The target was a bacterial cytosolic protein. Its binding site was a largely helical surface, with hydrophobic side chains interspersed among acidic and basic ones, and it took in a short loop and the end of the chain.

Target sequence: MSAHDRRAILQRMARLEGQVRGIRQMLEEDRDCPEVLNQMAAARAALDKVARMVFEDHLDHCLVDVIRDGDADEPIASIKAAFARYFLP

The starting design was an 88-residue minibinder that met this surface with two helices.

Starting sequence: MTGRQAWENYEEAGRDYPRIPSSLKSKARERLRADPEATERKARAAQRLLDVVAELFRRGLEHEEALARRAEREDEEEERRTGGRRRR

Predicted starting complex, target first:
Amino acid sequence: MSAHDRRAILQRMARLEGQVRGIRQMLEEDRDCPEVLNQMAAARAALDKVARMVFEDHLDHCLVDVIRDGDADEPIASIKAAFARYFLP
Amino acid sequence: MTGRQAWENYEEAGRDYPRIPSSLKSKARERLRADPEATERKARAAQRLLDVVAELFRRGLEHEEALARRAEREDEEEERRTGGRRRR
């Protein structure tokens, strides 16, 4: 993973941590359920964006390995496993 | 056949699968061009990887469409119970 891509991912994760902390505070303050659910939906979308970035970085590394080695078997298995864990629950 | 020719044949014969990230195809092309020992084996391995990725993205799109249809059905049921109208 490039230093630029890692920094972008970590910045998004830092914002997500703040979002989750804010949701906890809203629950402690007994804020309206629709308001809390809207913030939870936003946090979920933010996490999904990070997950896509992480997965695409994995694809890039797998491509490098496949072209270097001329063998797609193990990289394909790795990609399928990663995809299933997050995107096919 | 050279690895470059095999990759070029793959791209020319390629089905229009817009689900493969365009950057991934570009990186494959660039790396095969830059490899002075690019072989047919390396090009075919890259093709296999991209075909798998295209299939995974297709399955993900089908899953999203199925969720959208279910959500539309639930929204329609809620509208019937409340008699309300949704704003755009």

All structures and binding effects described here were predicted by computation, and experiments might show something different. Each step applied one or two substitutions to the current lead, meaning the best design up to that point, and was judged against it. Residues belong to the binder unless identified as the target's.

The first step put isoleucine in place of Val53, a second-helix residue that rested against the target's Leu59. Predicted affinity was essentially unchanged, and the starting design remained the lead. Isoleucine kept that contact and also reached the target's Ile79, while Leu24 lost touch with the target's Leu63. There seemed to be room for an extra methyl group, but little to gain from it.

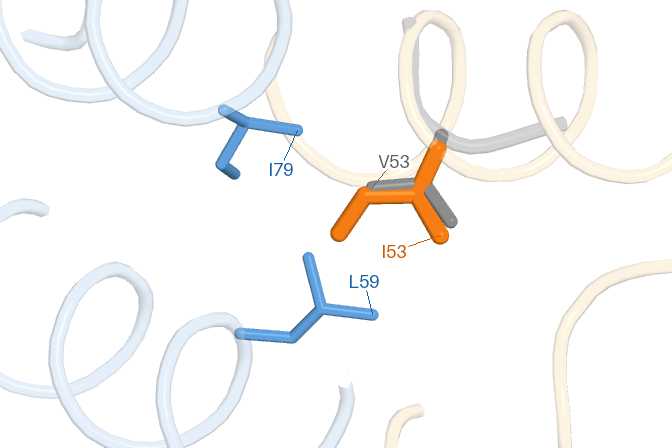
Isoleucine (orange) in place of Val53 (gray), with the target's Leu59 and Ile79 in blue. Throughout, dashed lines are the polar contacts of just the one model drawn; the text goes by what most predictions agree on, which may be fewer bonds.

Next came histidine in place of Leu32, which lay in the first helix against the target's Ile67. This variant was predicted to bind worse and was set aside. Histidine found no lasting partner, and the binder shifted, losing the salt bridge from Lys27 to the target's Asp60 while Arg19 paired with the target's Asp5 and Asp60. A polar ring was probably a poor substitute for leucine beside an aliphatic side chain.

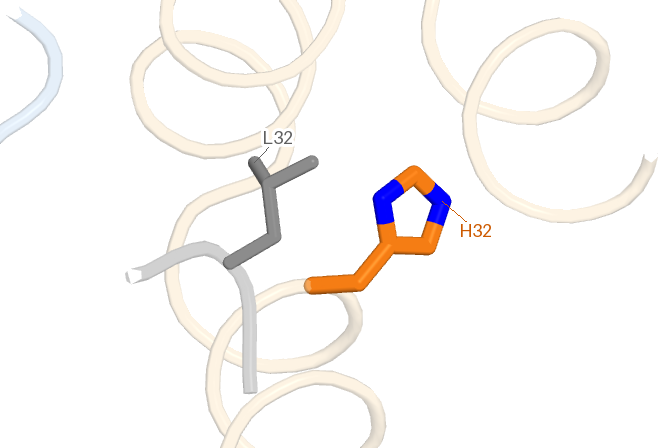
Histidine in place of Leu32, with the earlier binder overlaid on the new pose and no target residue near enough to draw.

The following step combined tryptophan in place of Ala46 with methionine in place of Arg48, both in the second helix. Ala46 had touched the target's Ile67, while Arg48 had lain against the target's Ala72 and Ile76 and formed a salt bridge with its Asp73. Predicted affinity fell steeply, and neither substitution was kept. The binder could no longer be placed reliably on the target, so its new contacts were unknown. Tryptophan may have been too bulky for the space alanine occupied, although its effect could not be separated from the loss of arginine.

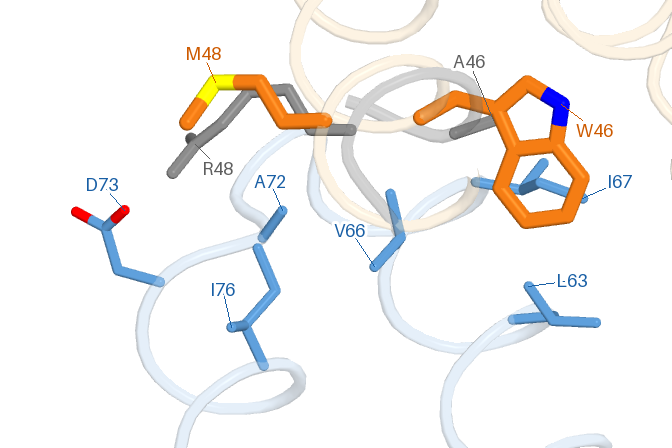
Tryptophan in place of Ala46 and methionine in place of Arg48, with the target's Leu63, Val66, Ile67, Ala72, Asp73 and Ile76.

In the first helix, methionine was tried in place of Arg31, whose side chain ran along the target's Val64 and Ile67. Predicted affinity increased, and this design became the current lead. Methionine kept both contacts, and nearby Lys27 traded its salt bridge with the target's Asp60 for contact with the target's Leu63. A flexible, uncharged side chain likely suited this hydrophobic patch because it could cover the surface without bringing a charge next to it.

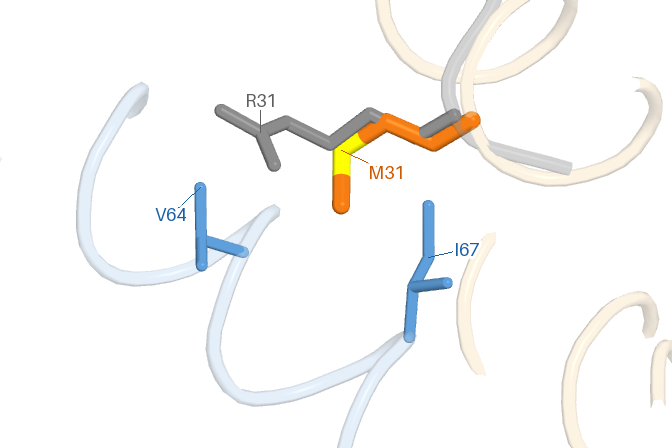
Methionine in place of Arg31, beside the target's Val64 and Ile67.

Two neighbours in the second helix were then changed together, with arginine in place of His63 and methionine in place of Glu64. His63 had touched the target's terminal Pro89, and Glu64 had made no consistent contact. The result was expected to be a much stronger binder, and both substitutions were carried forward. Arg63 formed a hydrogen bond to the backbone of the target's Pro89, while Met64 stayed off the interface. In the first helix, Asp16 gained salt bridges with the target's Lys49 and Arg52. Adding a positive charge and removing a negative one may have favored the approach to the target's carboxyl end, but neither substitution was tested alone.

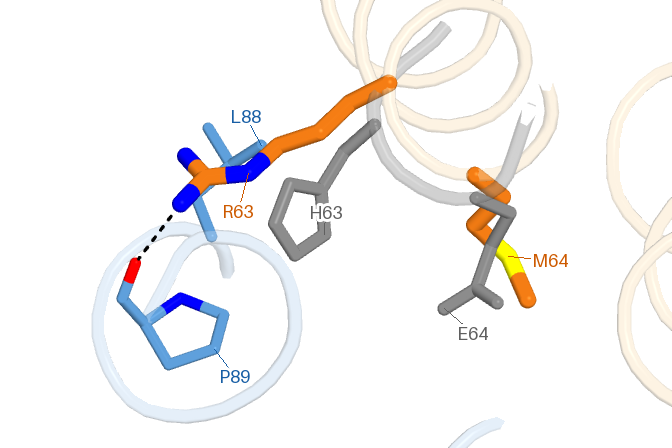
Arginine in place of His63 and methionine in place of Glu64, with the target's Leu88 and Pro89.

Serine in place of Asn9 was paired with phenylalanine in place of Leu49. Asn9, in the first helix, had only grazed the target's Ala45, whereas Leu49, in the second, sat among the target's Leu63, Val66 and Ile79. Predicted affinity decreased sharply, so the lead stood. Ser9 had no stable contact. Phenylalanine kept leucine's partners and added the target's Leu59, Cys62 and Pro75, but the binder moved and the Asp16 salt bridges were lost. The larger ring may have fitted only by displacing the binder, though the serine could also have contributed.

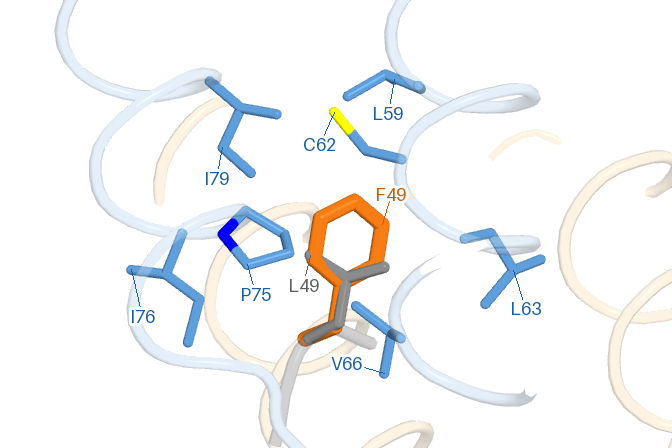
Phenylalanine in place of Leu49, among the target's Leu59, Cys62, Leu63, Val66, Pro75, Ile76 and Ile79.

Another step put leucine in place of Arg59, a second-helix residue with no persistent target contact at that stage. The variant was predicted to bind far worse and was dropped. Leucine did not engage the target either, yet the pose changed and Asp16 parted from the target's Lys49 and Arg52. The contacts at position 59 did not explain so large an effect.

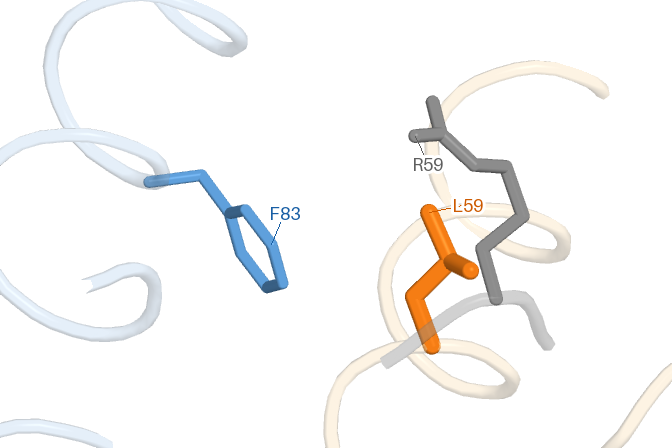
Leucine in place of Arg59, with the target's Phe83.

Phenylalanine in place of Leu49 then returned, this time with alanine in place of Arg88. Leu49 was still nestled against the target's Leu63, Val66 and Ile79, and Arg88, at the tip of the binder's tail, had no regular partner. Predicted affinity again fell a long way, and the lead was retained. The ring added contacts with the target's Cys62 and Pro75, Ala88 stayed free, and the binder shifted and lost the Asp16 salt bridges. Two similar results with different accompanying substitutions pointed to phenylalanine as the likely cause, even though it touched more of the target than leucine had.

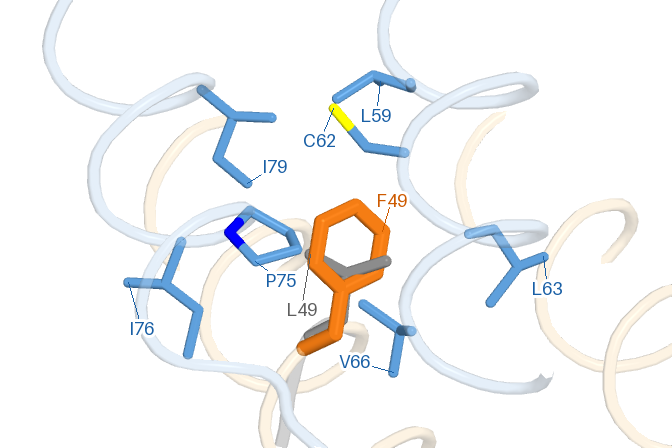
Phenylalanine in place of Leu49, shown with the target's Leu59, Cys62, Leu63, Val66, Pro75, Ile76 and Ile79.

Glutamate was introduced in place of Arg41, a second-helix residue that hydrogen-bonded to the backbone of the target's Asp69 and Gly70. This design was expected to be a much weaker binder and was not kept. Glutamate merely brushed the target's Gly70, and the Asp16 salt bridges disappeared. A carboxylate cannot donate hydrogen bonds to backbone carbonyls as arginine does, but the penalty may have owed as much to the lost Asp16 pairing as to the local change.

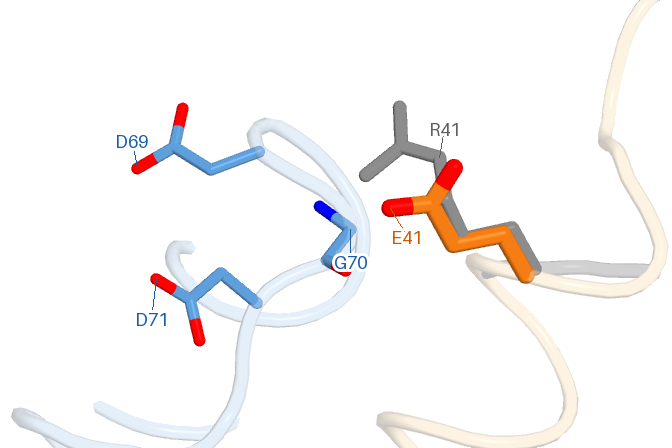
Glutamate in place of Arg41, near the target's Asp69, Gly70 and Asp71.

The next substitution was tyrosine in place of Leu32, the first-helix neighbour of the target's Ile67. Predicted affinity decreased greatly, and leucine stayed. Tyrosine held no steady contact, and the binder settled differently, with Leu24 now against the target's Ile67 and the Asp16 salt bridges gone. Together with the histidine result, this suggested that the position suited an aliphatic side chain better than a ring bearing polar atoms.

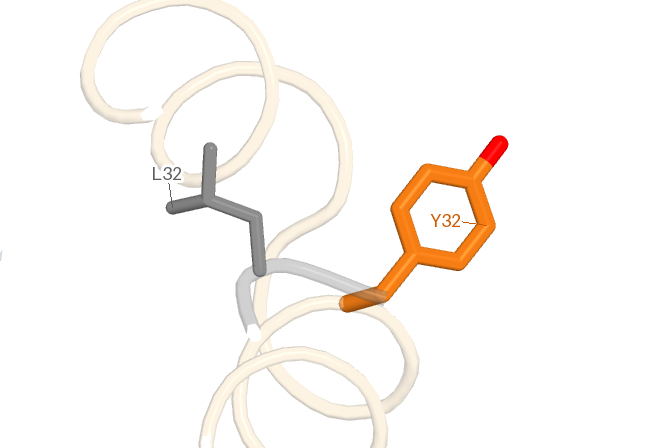
Tyrosine in place of Leu32, with the earlier binder superimposed on the new pose and no target residue within drawing range.

Histidine in place of Ile20 came together with isoleucine in place of Phe57. Ile20, in the first helix, had leaned on the target's Glu56, and Phe57, in the second, on the target's Phe55, Leu59 and Phe83. The pair was predicted to bind much worse and was discarded. Neither new side chain maintained contact with the target, and Asp16 lost its salt bridge to the target's Arg52. Removing packing from both helices at once probably loosened this part of the interface, though each substitution's share was unknown.

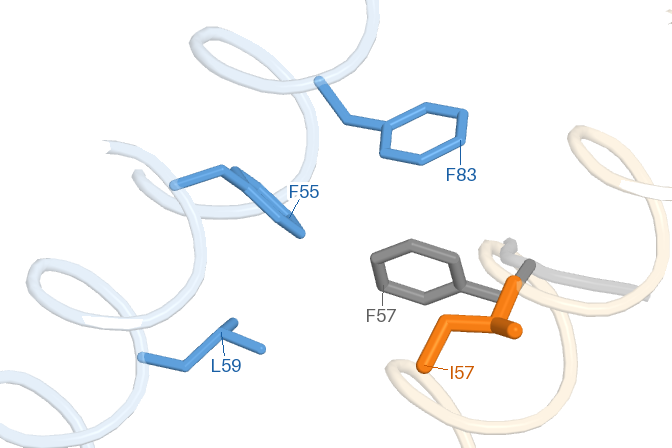
Isoleucine in place of Phe57, with the target's Phe55, Leu59 and Phe83.

Leucine then went in place of Pro21, a first-helix residue that had no sustained contact with the target. Predicted affinity rose, making this the current lead. Leucine also stayed off the target, but Ala13, Tyr17 and Lys42 gained contacts with the target's Arg52, Phe83 and Gly70, respectively, while Phe57 lost the target's Leu59. Proline lacks the backbone hydrogen used in helical hydrogen bonding, so replacing it may have let the helix present its other side chains better.

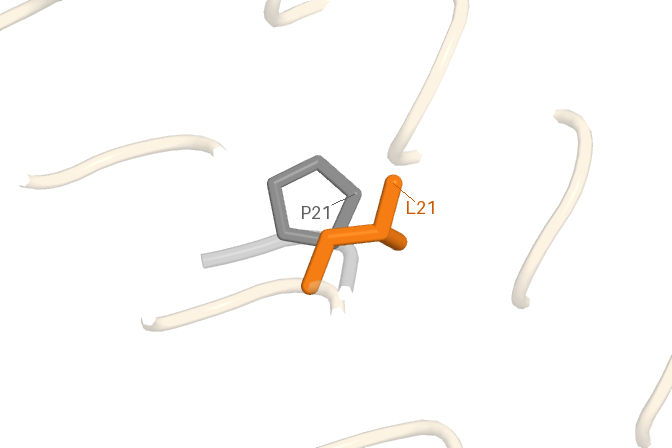
Leucine in place of Pro21, with no target residue close enough to show.

In the second helix, glycine in place of Arg48 was combined with alanine in place of Leu56. Arg48 had contacted the target's Ala72 and Ile76 and paired with its Asp73, and Leu56 had lain against the target's Ile79, Lys80 and Phe83. Predicted affinity stayed about level, and the lead did not change. Glycine only skimmed the target's Ile76, alanine retained the target's Phe83, and Leu49 picked up the target's Cys62. The two larger side chains appeared dispensable in this design, which made tryptophan at position 46 the likelier cause of the earlier loss involving Arg48.

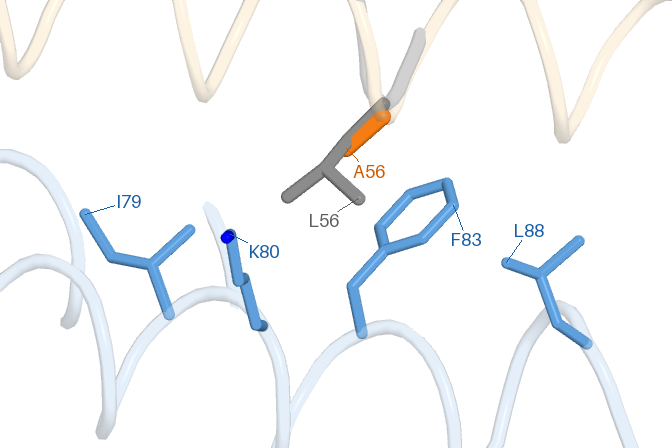
Alanine in place of Leu56, with the target's Ile79, Lys80, Phe83 and Leu88.

A step spanning both helices put methionine in place of Gln5 and serine in place of Ala45. Gln5 had touched the target's Ala41, and Ala45 the target's loop residues Gly70 and Asp71. The variant was predicted to bind about as well as the lead and was not adopted. Both positions kept their partners, and serine added a hydrogen bond to the backbone of the target's Gly70. Arg41 meanwhile lost its bond to the target's Asp69, so the gain and loss may have cancelled.

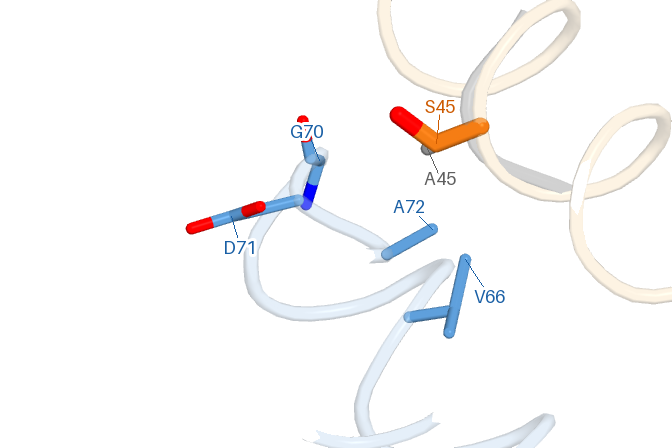
Serine in place of Ala45, beside the target's Val66, Gly70, Asp71 and Ala72.

At the binder's tail, leucine was tried in place of Arg88, which by then made glancing contact with the target's Pro34. Predicted affinity hardly moved, and the lead was kept. Leucine had no regular contact, consistent with a chain end that contributed little to the interface.

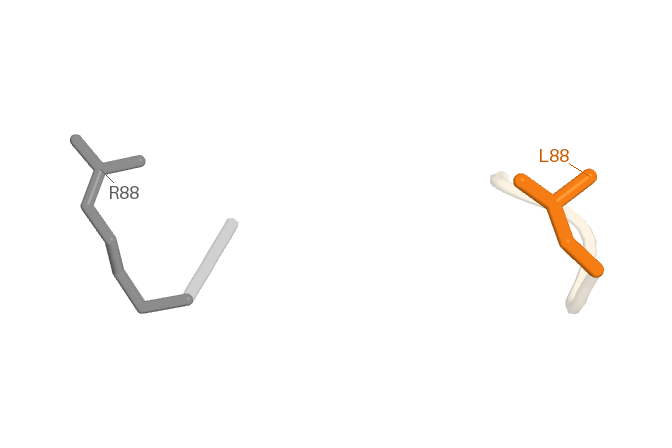
Leucine in place of Arg88, with the earlier binder overlaid on the new pose and no target residue near enough to appear.

Methionine followed in place of Phe57, whose ring lay against the target's Phe55 and Phe83. Expected binding was much the same, and phenylalanine remained in the lead. Methionine made only light contact with the target's Leu59 and Phe83. An aromatic ring thus seemed unnecessary here, and the earlier loss with isoleucine might have reflected its branched shape or the accompanying histidine at position 20.

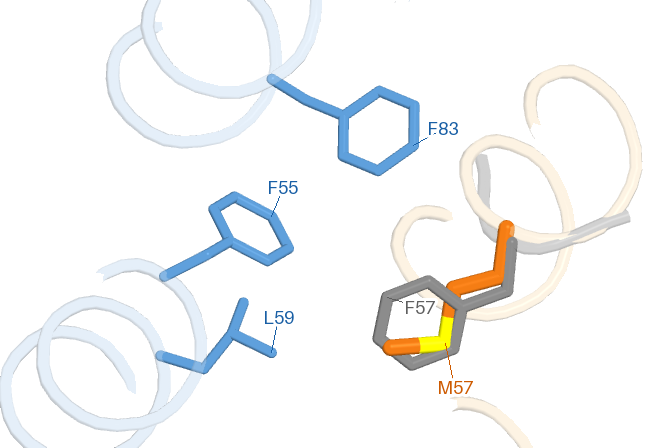
Methionine in place of Phe57, with the target's Phe55, Leu59 and Phe83.

In the first helix, glutamine in place of Arg19 was joined by arginine in place of Ile20. Arg19 had formed a salt bridge with the target's Glu56 while sitting near the like charge of the target's Lys49, and Ile20 had rested on that same glutamate. Predicted affinity fell heavily, and both substitutions were left behind. Gln19 had no lasting contact. Arg20 still touched the target's Glu56 and paired with its Asp60, but Asp16, Tyr17 and Lys27 lost their packing against the target's Arg52, Phe83 and Asp60, respectively. The new salt bridge apparently did not make up for these losses, which could not be assigned to either substitution alone.

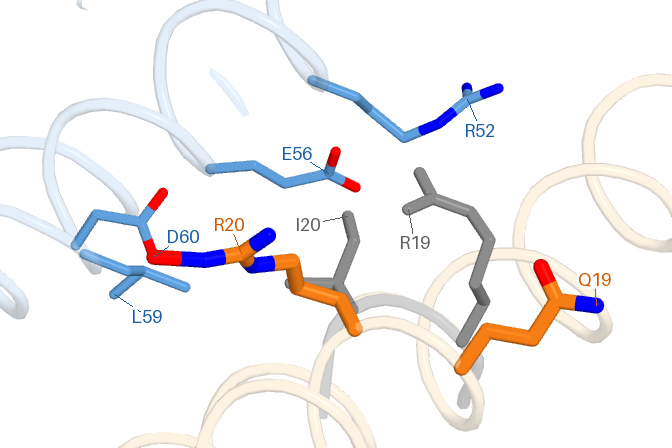
Glutamine in place of Arg19 and arginine in place of Ile20, with the target's Arg52, Glu56, Leu59 and Asp60.

Glutamate in place of Arg41 was tried again, now on the lead containing Leu21, where the arginine still hydrogen-bonded to the backbone of the target's Asp69 and Gly70. This time predicted affinity was roughly unchanged, and the lead stood. Glutamate again made only slight contact with the target's Gly70, and Lys42 lost its contact there, but the Asp16 salt bridges survived. Leu21 may have steadied the first helix enough to make the arginine's hydrogen bonds expendable.

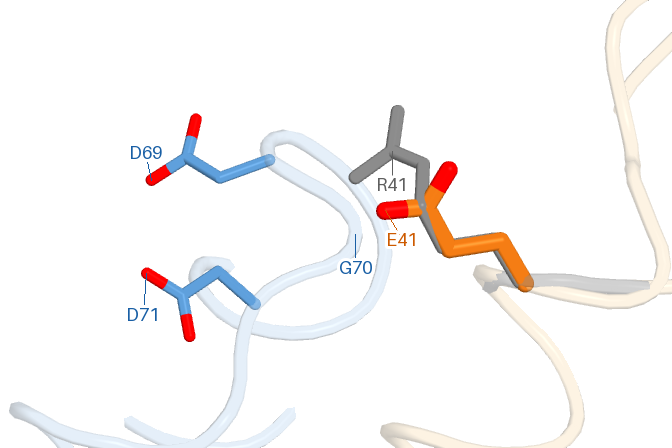
Glutamate in place of Arg41, shown with the target's Asp69, Gly70 and Asp71.

The best design overall carried leucine in place of Pro21, methionine in place of Arg31, arginine in place of His63 and methionine in place of Glu64. It was predicted to bind far better than the starting design, and its interface was modelled with confidence.

Final sequence: MTGRQAWENYEEAGRDYPRILSSLKSKAREMLRADPEATERKARAAQRLLDVVAELFRRGLERMEALARRAEREDEEEERRTGGRRRR

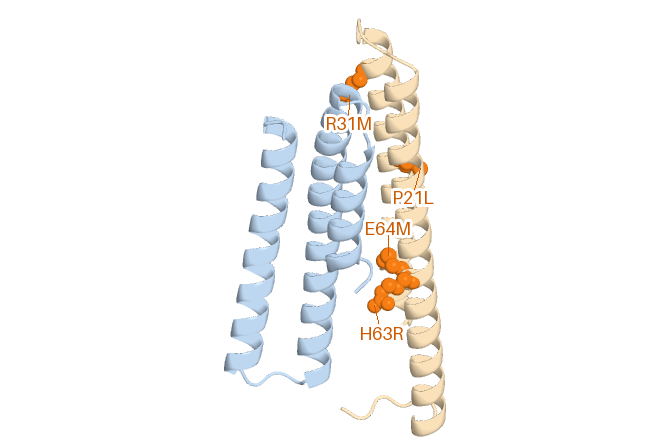
The final complex, with the target in pale blue, the binder in pale orange and the side chains that differ from the start as orange spheres.

Taken together, the predictions favored nonpolar side chains of modest size over the target's Leu59, Leu63, Val64, Val66, Ile67 and Ile79. That meant methionine at binder position 31, leucine at 32 and 49, valine or isoleucine at 53, and probably a small residue at 46. Beside this core they favored complementary charges, especially Asp16 against the target's Lys49 and Arg52, a pairing disrupted in most of the large predicted losses. They also favored keeping Arg19 and Ile20 at the target's Glu56, Arg59 and the combination of Arg63 and Met64 toward the target's chain end, and helix-forming leucine over proline at 21.

Binder positions 5, 45, 48, 56, 57 and 88 each tolerated at least one substitution, while the need for Arg41 depended on the rest of the design. The predictions argued against polar rings at 32 and leucine at 59 and, less certainly because they came in paired substitutions, against bulky aromatics at 46 and 49 and histidine or arginine at 20. Extra local contacts brought no predicted benefit when the binder shifted and lost its salt bridges elsewhere.